Substitutions in a minibinder against an HTH iclR-type domain-containing protein

Target, from Pasteurellaceae, possibly one domain of the full protein: MSREKLNTTQRALRILKALKGRSLTGLTNKELCEAIGETPVNVTRAIAFLEAEGFVQRLNTGAYGLSYQILQIAVSHETEMQKASERLAQVRARVQAGAF

Starting minibinder, 66 residues: SAELRAFIEALERARRLLRREIEMYERMLEESGGGEEGDRIEWLRFLNAAMYIIVDDYLDILYPMQ

The binder meets the target with two helices. Helix 1 lies along the target's helical stretch from Leu71 to Met81. Helix 2 covers a largely hydrophobic surface that includes target Leu13, Leu16, Phe49, Phe55, Leu66 and Ile70, with polar contacts at Lys20 and Ser23. All structures and binding effects here are computed, and however reasonable they look, none has been measured.

Mutant L17K, W43I, I61N has lower predicted affinity than the starting design. The original side chains touch the target at separate places: Leu17 at target His77, Glu78 and Met81, Trp43 at target Phe49, and Ile61 at target Leu24. Each substitution plausibly gives up hydrophobic contact, but the mutant cannot be placed reliably, so its own contacts are unknown.

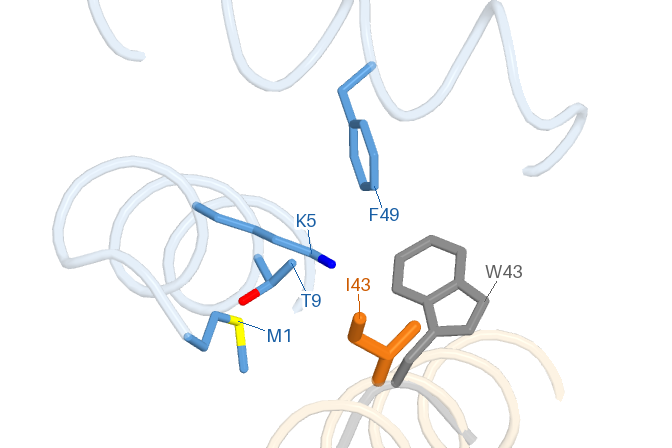
W43I overlaid on the earlier pose near target Lys5, Thr9 and Phe49, with the old side chain gray, the new one orange and target residues blue. The close-ups each come from a single predicted structure, whose polar contacts are dashed; the text goes by what most predictions agree on, which may be fewer bonds.

Under A10Y and I54N, predicted binding is severely impaired. Binder Ala10 rests against target Val75, while binder Ile54 sits among target Leu16, Phe55, Leu66, Ile70 and Leu71. No dependable complex emerges. A polar amide in that oily pocket is a likely liability, though the tyrosine may also be too large.

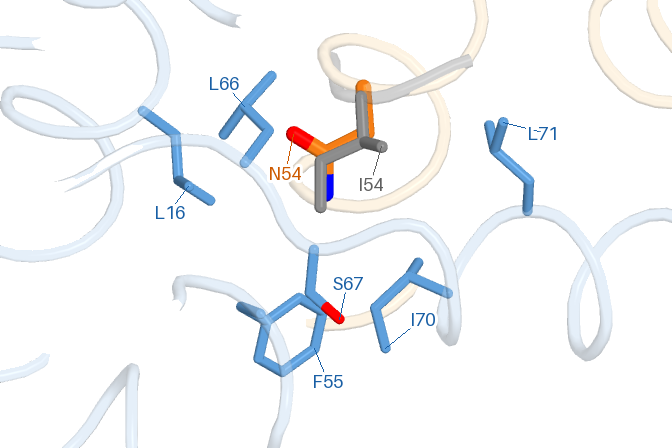
I54N overlaid on the earlier pose, among target Leu16, Phe55, Leu66 and Ile70.

The change is L17Y with Y58I, and the modelled hold on the target is much looser. Binder Tyr58 lies against target Tyr68 and Leu71, which isoleucine may struggle to reach, and a ring at binder position 17 may crowd the target helix. Both explanations are tentative because the new pose is uncertain.

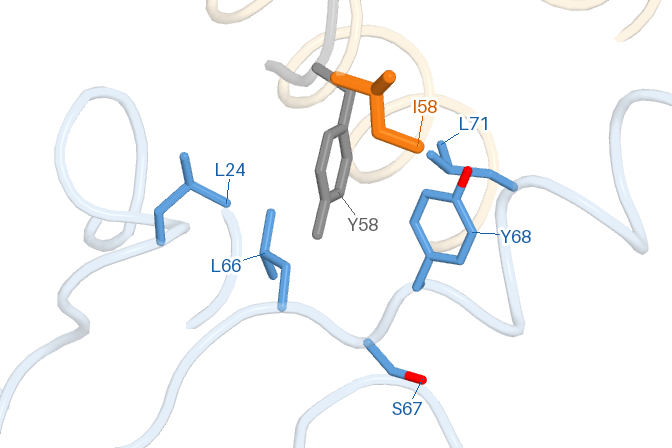
Y58I overlaid on the earlier pose, near target Leu24, Tyr68 and Leu71.

Mutant L17S, W43F shows a loss in computed affinity. Serine probably cannot cover target His77, Glu78 and Met81 as leucine does, and phenylalanine offers target Phe49 a smaller ring. There is no trustworthy pose to check either idea against.

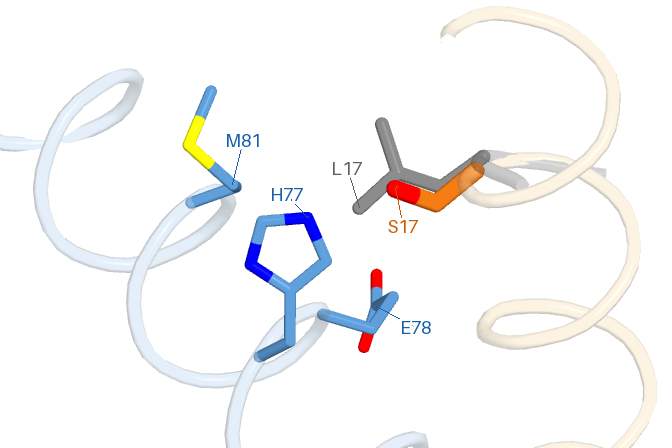
L17S overlaid on the earlier pose, beside target His77, Glu78 and Met81.

The binder is modified through F46Y and D56E, and its predicted affinity falls. Binder Phe46 nestles among target Thr9, Ala12, Leu13 and Phe49, and binder Asp56 forms a salt bridge with target Lys20. The new contacts are unresolved, but burying a hydroxyl or lengthening the acid could each disturb the fit.

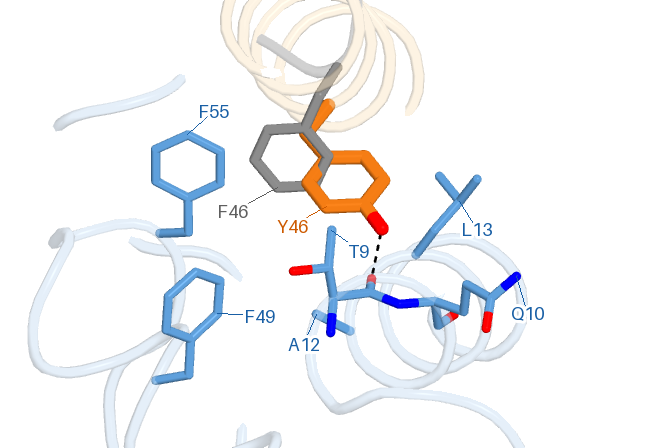
F46Y among target Thr9, Ala12, Leu13 and Phe49.

By prediction, mutant A14L, A50L may well bind less tightly than the best design so far, still the starting one. Binder Ala14 faces target Ala74, and binder Ala50 faces target Phe55. Leucines at such close approaches could push the proteins apart, although the model settles on no clear arrangement.

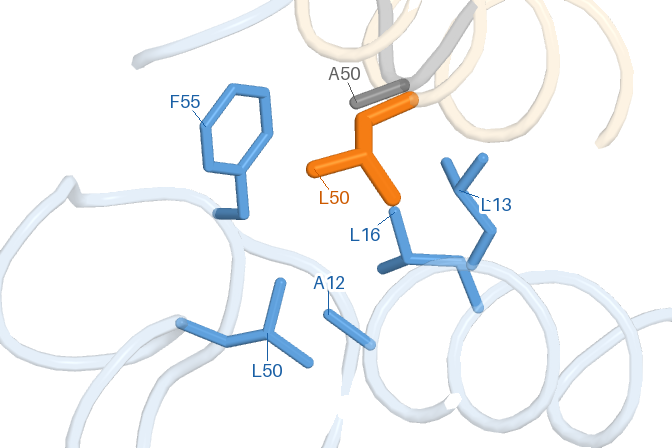
A50L overlaid on the earlier pose, near target Leu13, Leu16 and Phe55.

Mutant Y58W, P64A has much higher predicted affinity than the best design so far. Binder Trp58 keeps the tyrosine's contacts with target Tyr68 and Leu71, adds Ser23 and Leu24, and hydrogen-bonds to the backbone of target Leu66. Binder position 64 has no stable contact either way, so the larger ring with its NH donor is the likelier cause, though it is not tested alone. Elsewhere, binder Phe7 meets target Leu71 as binder Ile54 leaves it, and binder Asp60 loses its salt bridge to target Lys20. Both substitutions are carried forward.

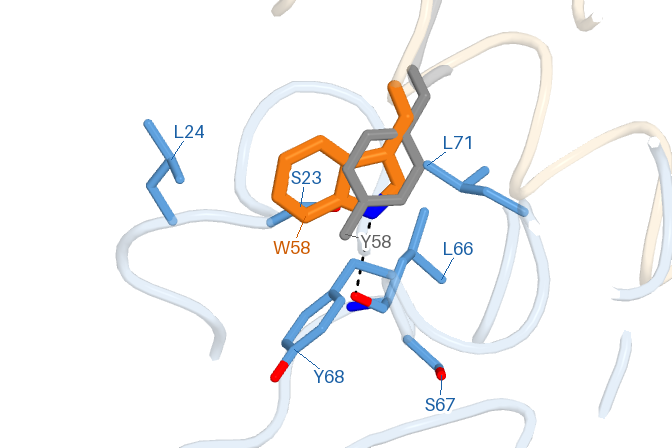
Y58W with target Ser23, Leu24, Leu66, Tyr68 and Leu71.

Under R19E, N48P and L62F, predicted binding is improved. Binder Leu62 makes no lasting contact, whereas Phe62 reaches target Tyr68 and Leu71, plausibly extending the hydrophobic patch around binder Trp58. Binder Asp39 also gains a salt bridge to target Arg3. Positions 19 and 48 remain off the interface, and since proline usually strains a helix, this is no evidence that it helps. All three substitutions are kept.

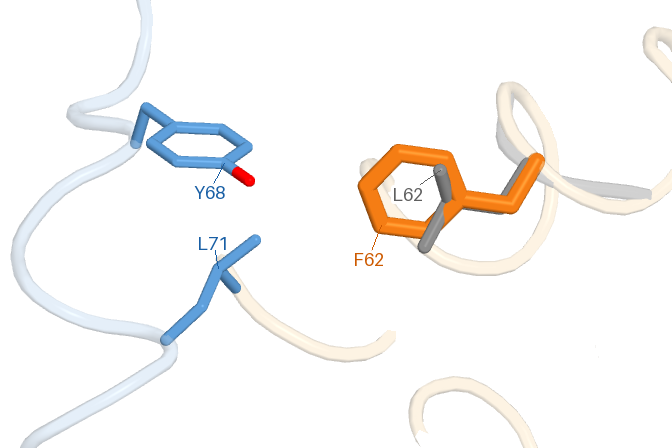
L62F beside target Tyr68 and Leu71.

The change is F46D with I53K, and the computed hold is far looser. Binder Phe46 fills a mostly nonpolar hollow that now includes target Phe55, while binder Ile53 leans on target Leu16, Lys17 and Lys20. The mutant has no reliable placement. Presumably aspartate is costly to bury, and the new lysine is repelled by the target's own.

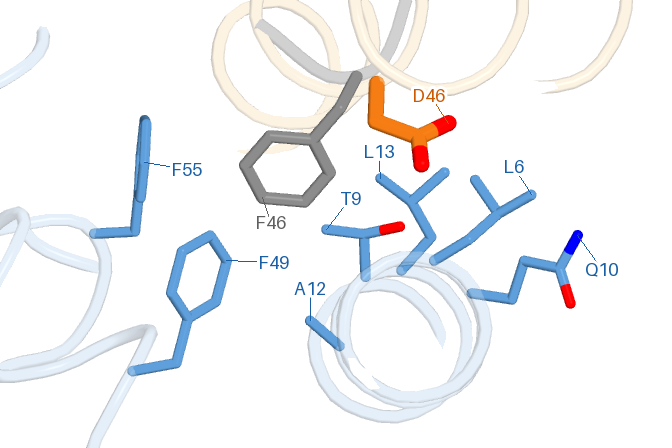
F46D overlaid on the earlier pose, among target Thr9, Leu13, Phe49 and Phe55.

Mutant E21S, I61V shows a large loss in predicted affinity. Binder Glu21 hydrogen-bonds to target His77 and binder Ile61 touches target Leu24, and neither shorter replacement keeps its contact. Binder Leu17 also loses target His77, which suggests that reach matters at the edges of the site.

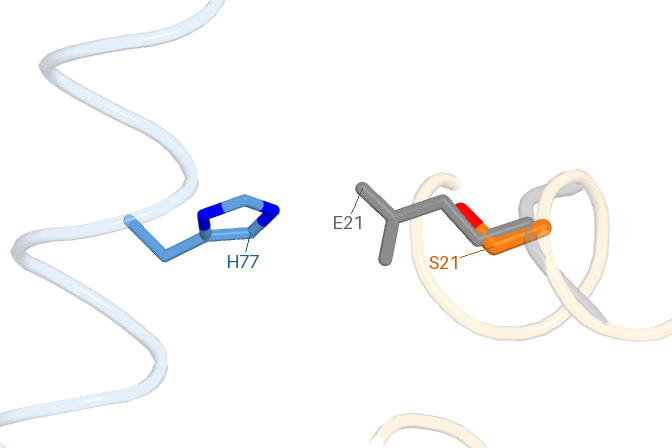
E21S beside target His77.

The binder is modified through L18A and E42V, and its predicted affinity holds about steady. Binder Leu18 only grazes target Ala74 and His77, and binder Glu42 hydrogen-bonds to target Gln10. Neither replacement engages the target, so those contacts appear dispensable. The substitutions are not kept.

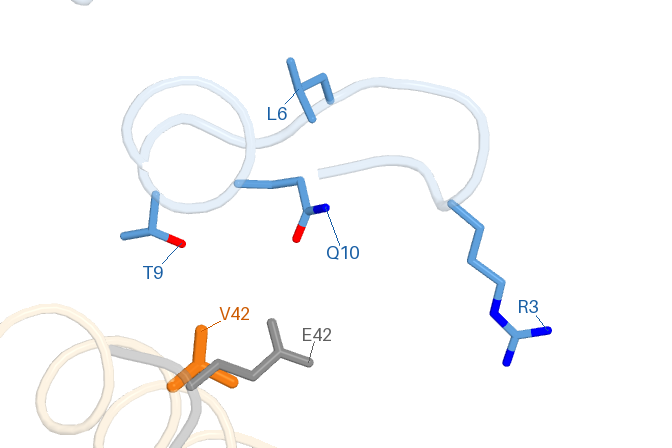
E42V near target Arg3, Leu6, Thr9 and Gln10.

As modelled, mutant A14K, L18V may well bind far less tightly than the best design so far. Binder Lys14 still touches target Ala74 and binder Val18 has no stable contact, but binder Leu17 loses target His77, Glu78 and Met81. Since the previous mutant tolerates alanine at 18, the likelier cause is the long lysine prying helix 1 away.

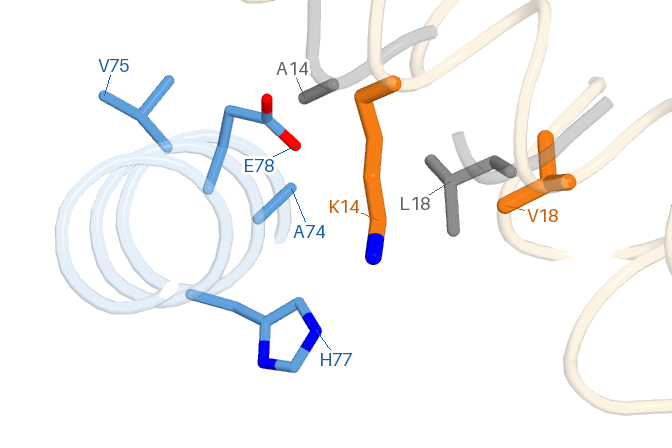
A14K and L18V with target Ala74, Val75, His77 and Glu78.

Mutant E42M, L47R has higher predicted affinity than the best design so far. Binder Met42 trades the hydrogen bond to target Gln10 for packing against target Leu6 and Gln10. Binder Arg47 keeps the leucine's contact with target Phe55 and adds a salt bridge to target Glu53, as suits a long side chain with a charged tip. Either substitution could account for the gain, and both are carried forward.

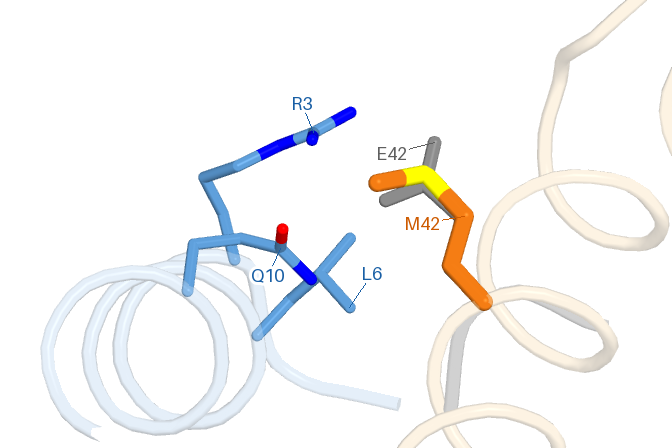
E42M with target Arg3, Leu6 and Gln10.

Under L17I, A50K and I61L, predicted binding is badly impaired, and no convincing complex forms. Replacing binder Ala50 would put bulk and charge against target Phe55, while a β-branched residue at 17 may fit target His77, Glu78 and Met81 less well. Binder Ile61 only brushes target Ser23 and Leu24, making it a weaker suspect.

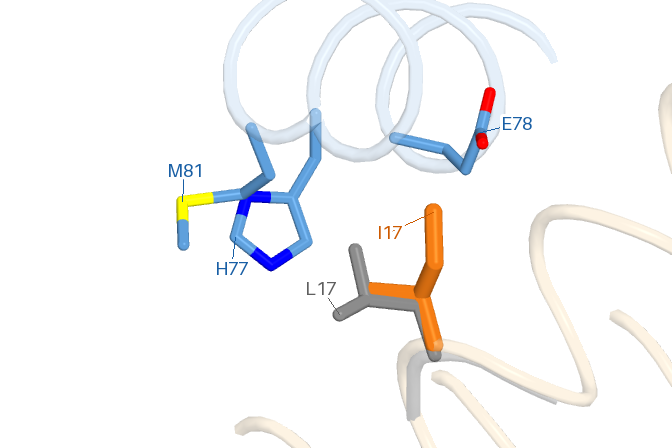
L17I overlaid on the earlier pose, beside target His77, Glu78 and Met81.

The change is I54K with F62H, and the expected hold is much looser. Lysine would bring a charge into the pocket of target Leu16, Phe55, Leu66 and Ile70, and histidine would offer target Tyr68 and Leu71 a more polar ring. With the new pose undetermined, this mismatch is inferred from the old contacts.

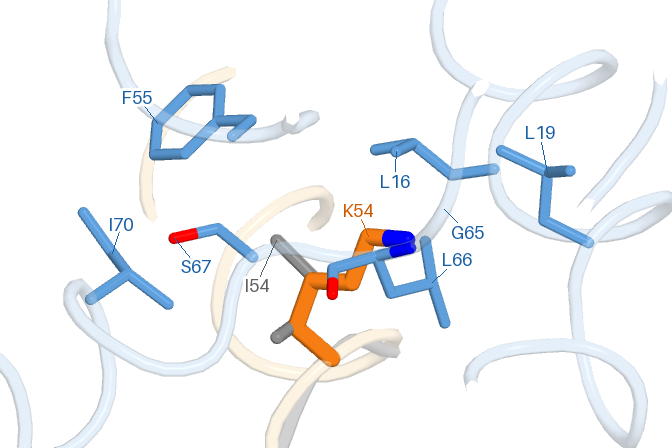
I54K overlaid on the earlier pose, among target Leu16, Phe55, Leu66 and Ile70.

Mutant D39Y, F62V shows a large loss in computed affinity. Binder Tyr39 loses the aspartate's salt bridge to target Arg3 and its contact with target Leu6. Binder Val62 falls short of target Tyr68 and Leu71. New contacts elsewhere, including a hydrogen bond from binder Asp57 to target Tyr68, apparently do not compensate.

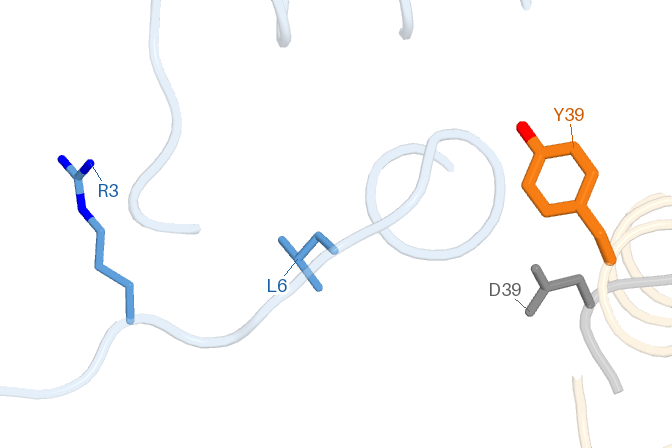
D39Y near target Arg3 and Leu6.

The binder is modified through F46L and M51V, and its predicted affinity falls sharply. Binder Leu46 keeps target Thr9, Leu13 and Phe49 but loses Ala12 and Phe55. Binder Met51 presses against target Phe55, Ile73 and Ala74, whereas valine merely skims the surface. The hydrogen bond from binder Glu21 to target His77 also goes. Hydrophobic character seems insufficient without the size to fill the space.

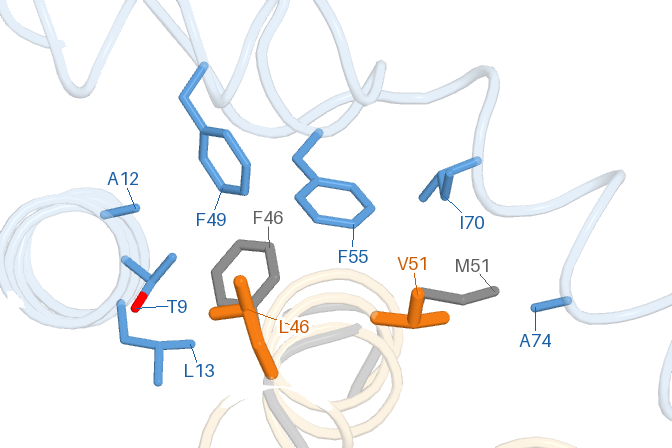
F46L and M51V with target Ala12, Leu13, Phe49, Phe55 and Ala74.

By prediction, mutant F46I, I54V may well bind much less tightly than the best design so far. Binder Ile46 loses target Ala12 and Phe55, and binder Val54 keeps target Leu16, Leu66 and Ile70 but also loses Phe55. Binder Arg47 slips off the same ring, so uncovering target Phe55 is a plausible cause.

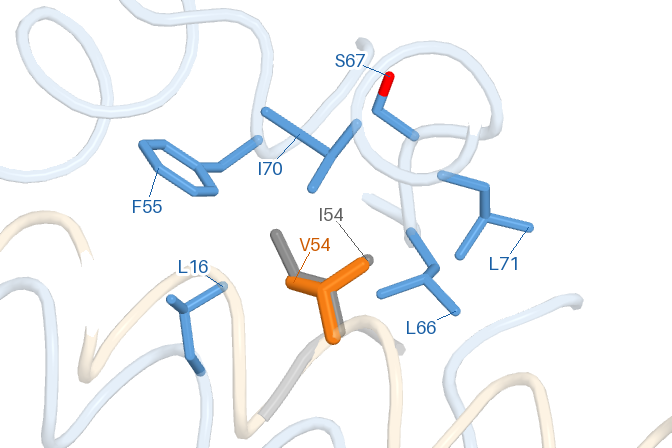
I54V among target Leu16, Phe55, Leu66 and Ile70.

Mutant W43M, I54W has far lower predicted affinity than the best design so far. Binder Met43 keeps target Met1, Lys5 and Thr9 but exchanges Phe49 for Leu6. Binder Trp54 leaves target Leu16 and Phe55 and lies against Leu66, Ser67, Ile70 and Leu71, as if too big for the pocket. Helix 1 also loses contacts with target Ala74, Glu78 and Met81, suggesting a wider displacement.

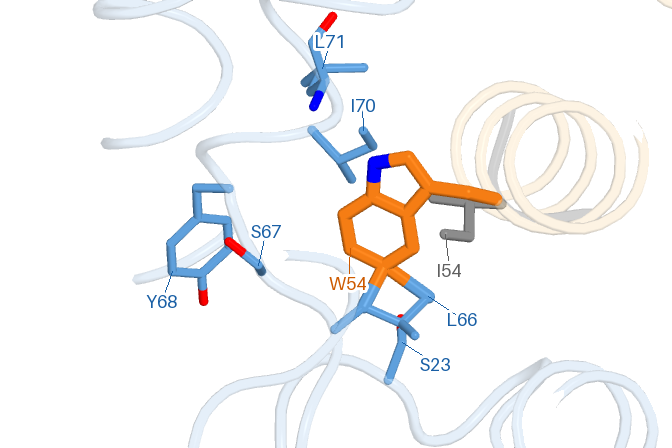
I54W near target Leu66, Ser67, Ile70 and Leu71, with the old binder overlaid on the new pose.

The best design overall carries R19E, E42M, L47R, N48P, Y58W, L62F and P64A, and is predicted to bind far better than the start: SAELRAFIEALERARRLLEREIEMYERMLEESGGGEEGDRIMWLRFRPAAMYIIVDDWLDIFYAMQ

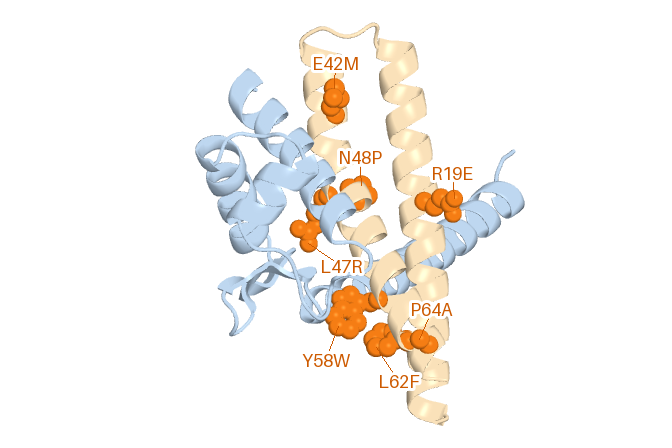
The whole final complex, with the target pale blue, the binder pale orange and side chains that differ from the start as orange spheres.

The predictions favor a closely fitted hydrophobic core on binder helix 2, with Phe46, Met51 and Ile54 gathered around target Phe55. Large aromatics flank it: binder Trp43 at target Phe49, and binder Trp58 and Phe62 at target Tyr68 and Leu71, with Trp58 also hydrogen-bonding to the target backbone. Binder Met42 adds packing at target Leu6. On helix 1, the favored arrangement keeps Leu17 and Glu21 against target His77. Around the rim, charges are complementary, pairing binder Asp39 with target Arg3, binder Arg47 with target Glu53, and binder Asp56 with target Lys20.

Because every mutant combines substitutions, the preference at any one position is an inference. On that footing, the predictions favor keeping alanine at the close approaches of binder positions 14 and 50, and avoiding shorter side chains at 21, 51, 58 and 62. Most consistently, they favor leaving binder Phe46 and Ile54 alone, since every mutant that alters their size, polarity or charge fares worse.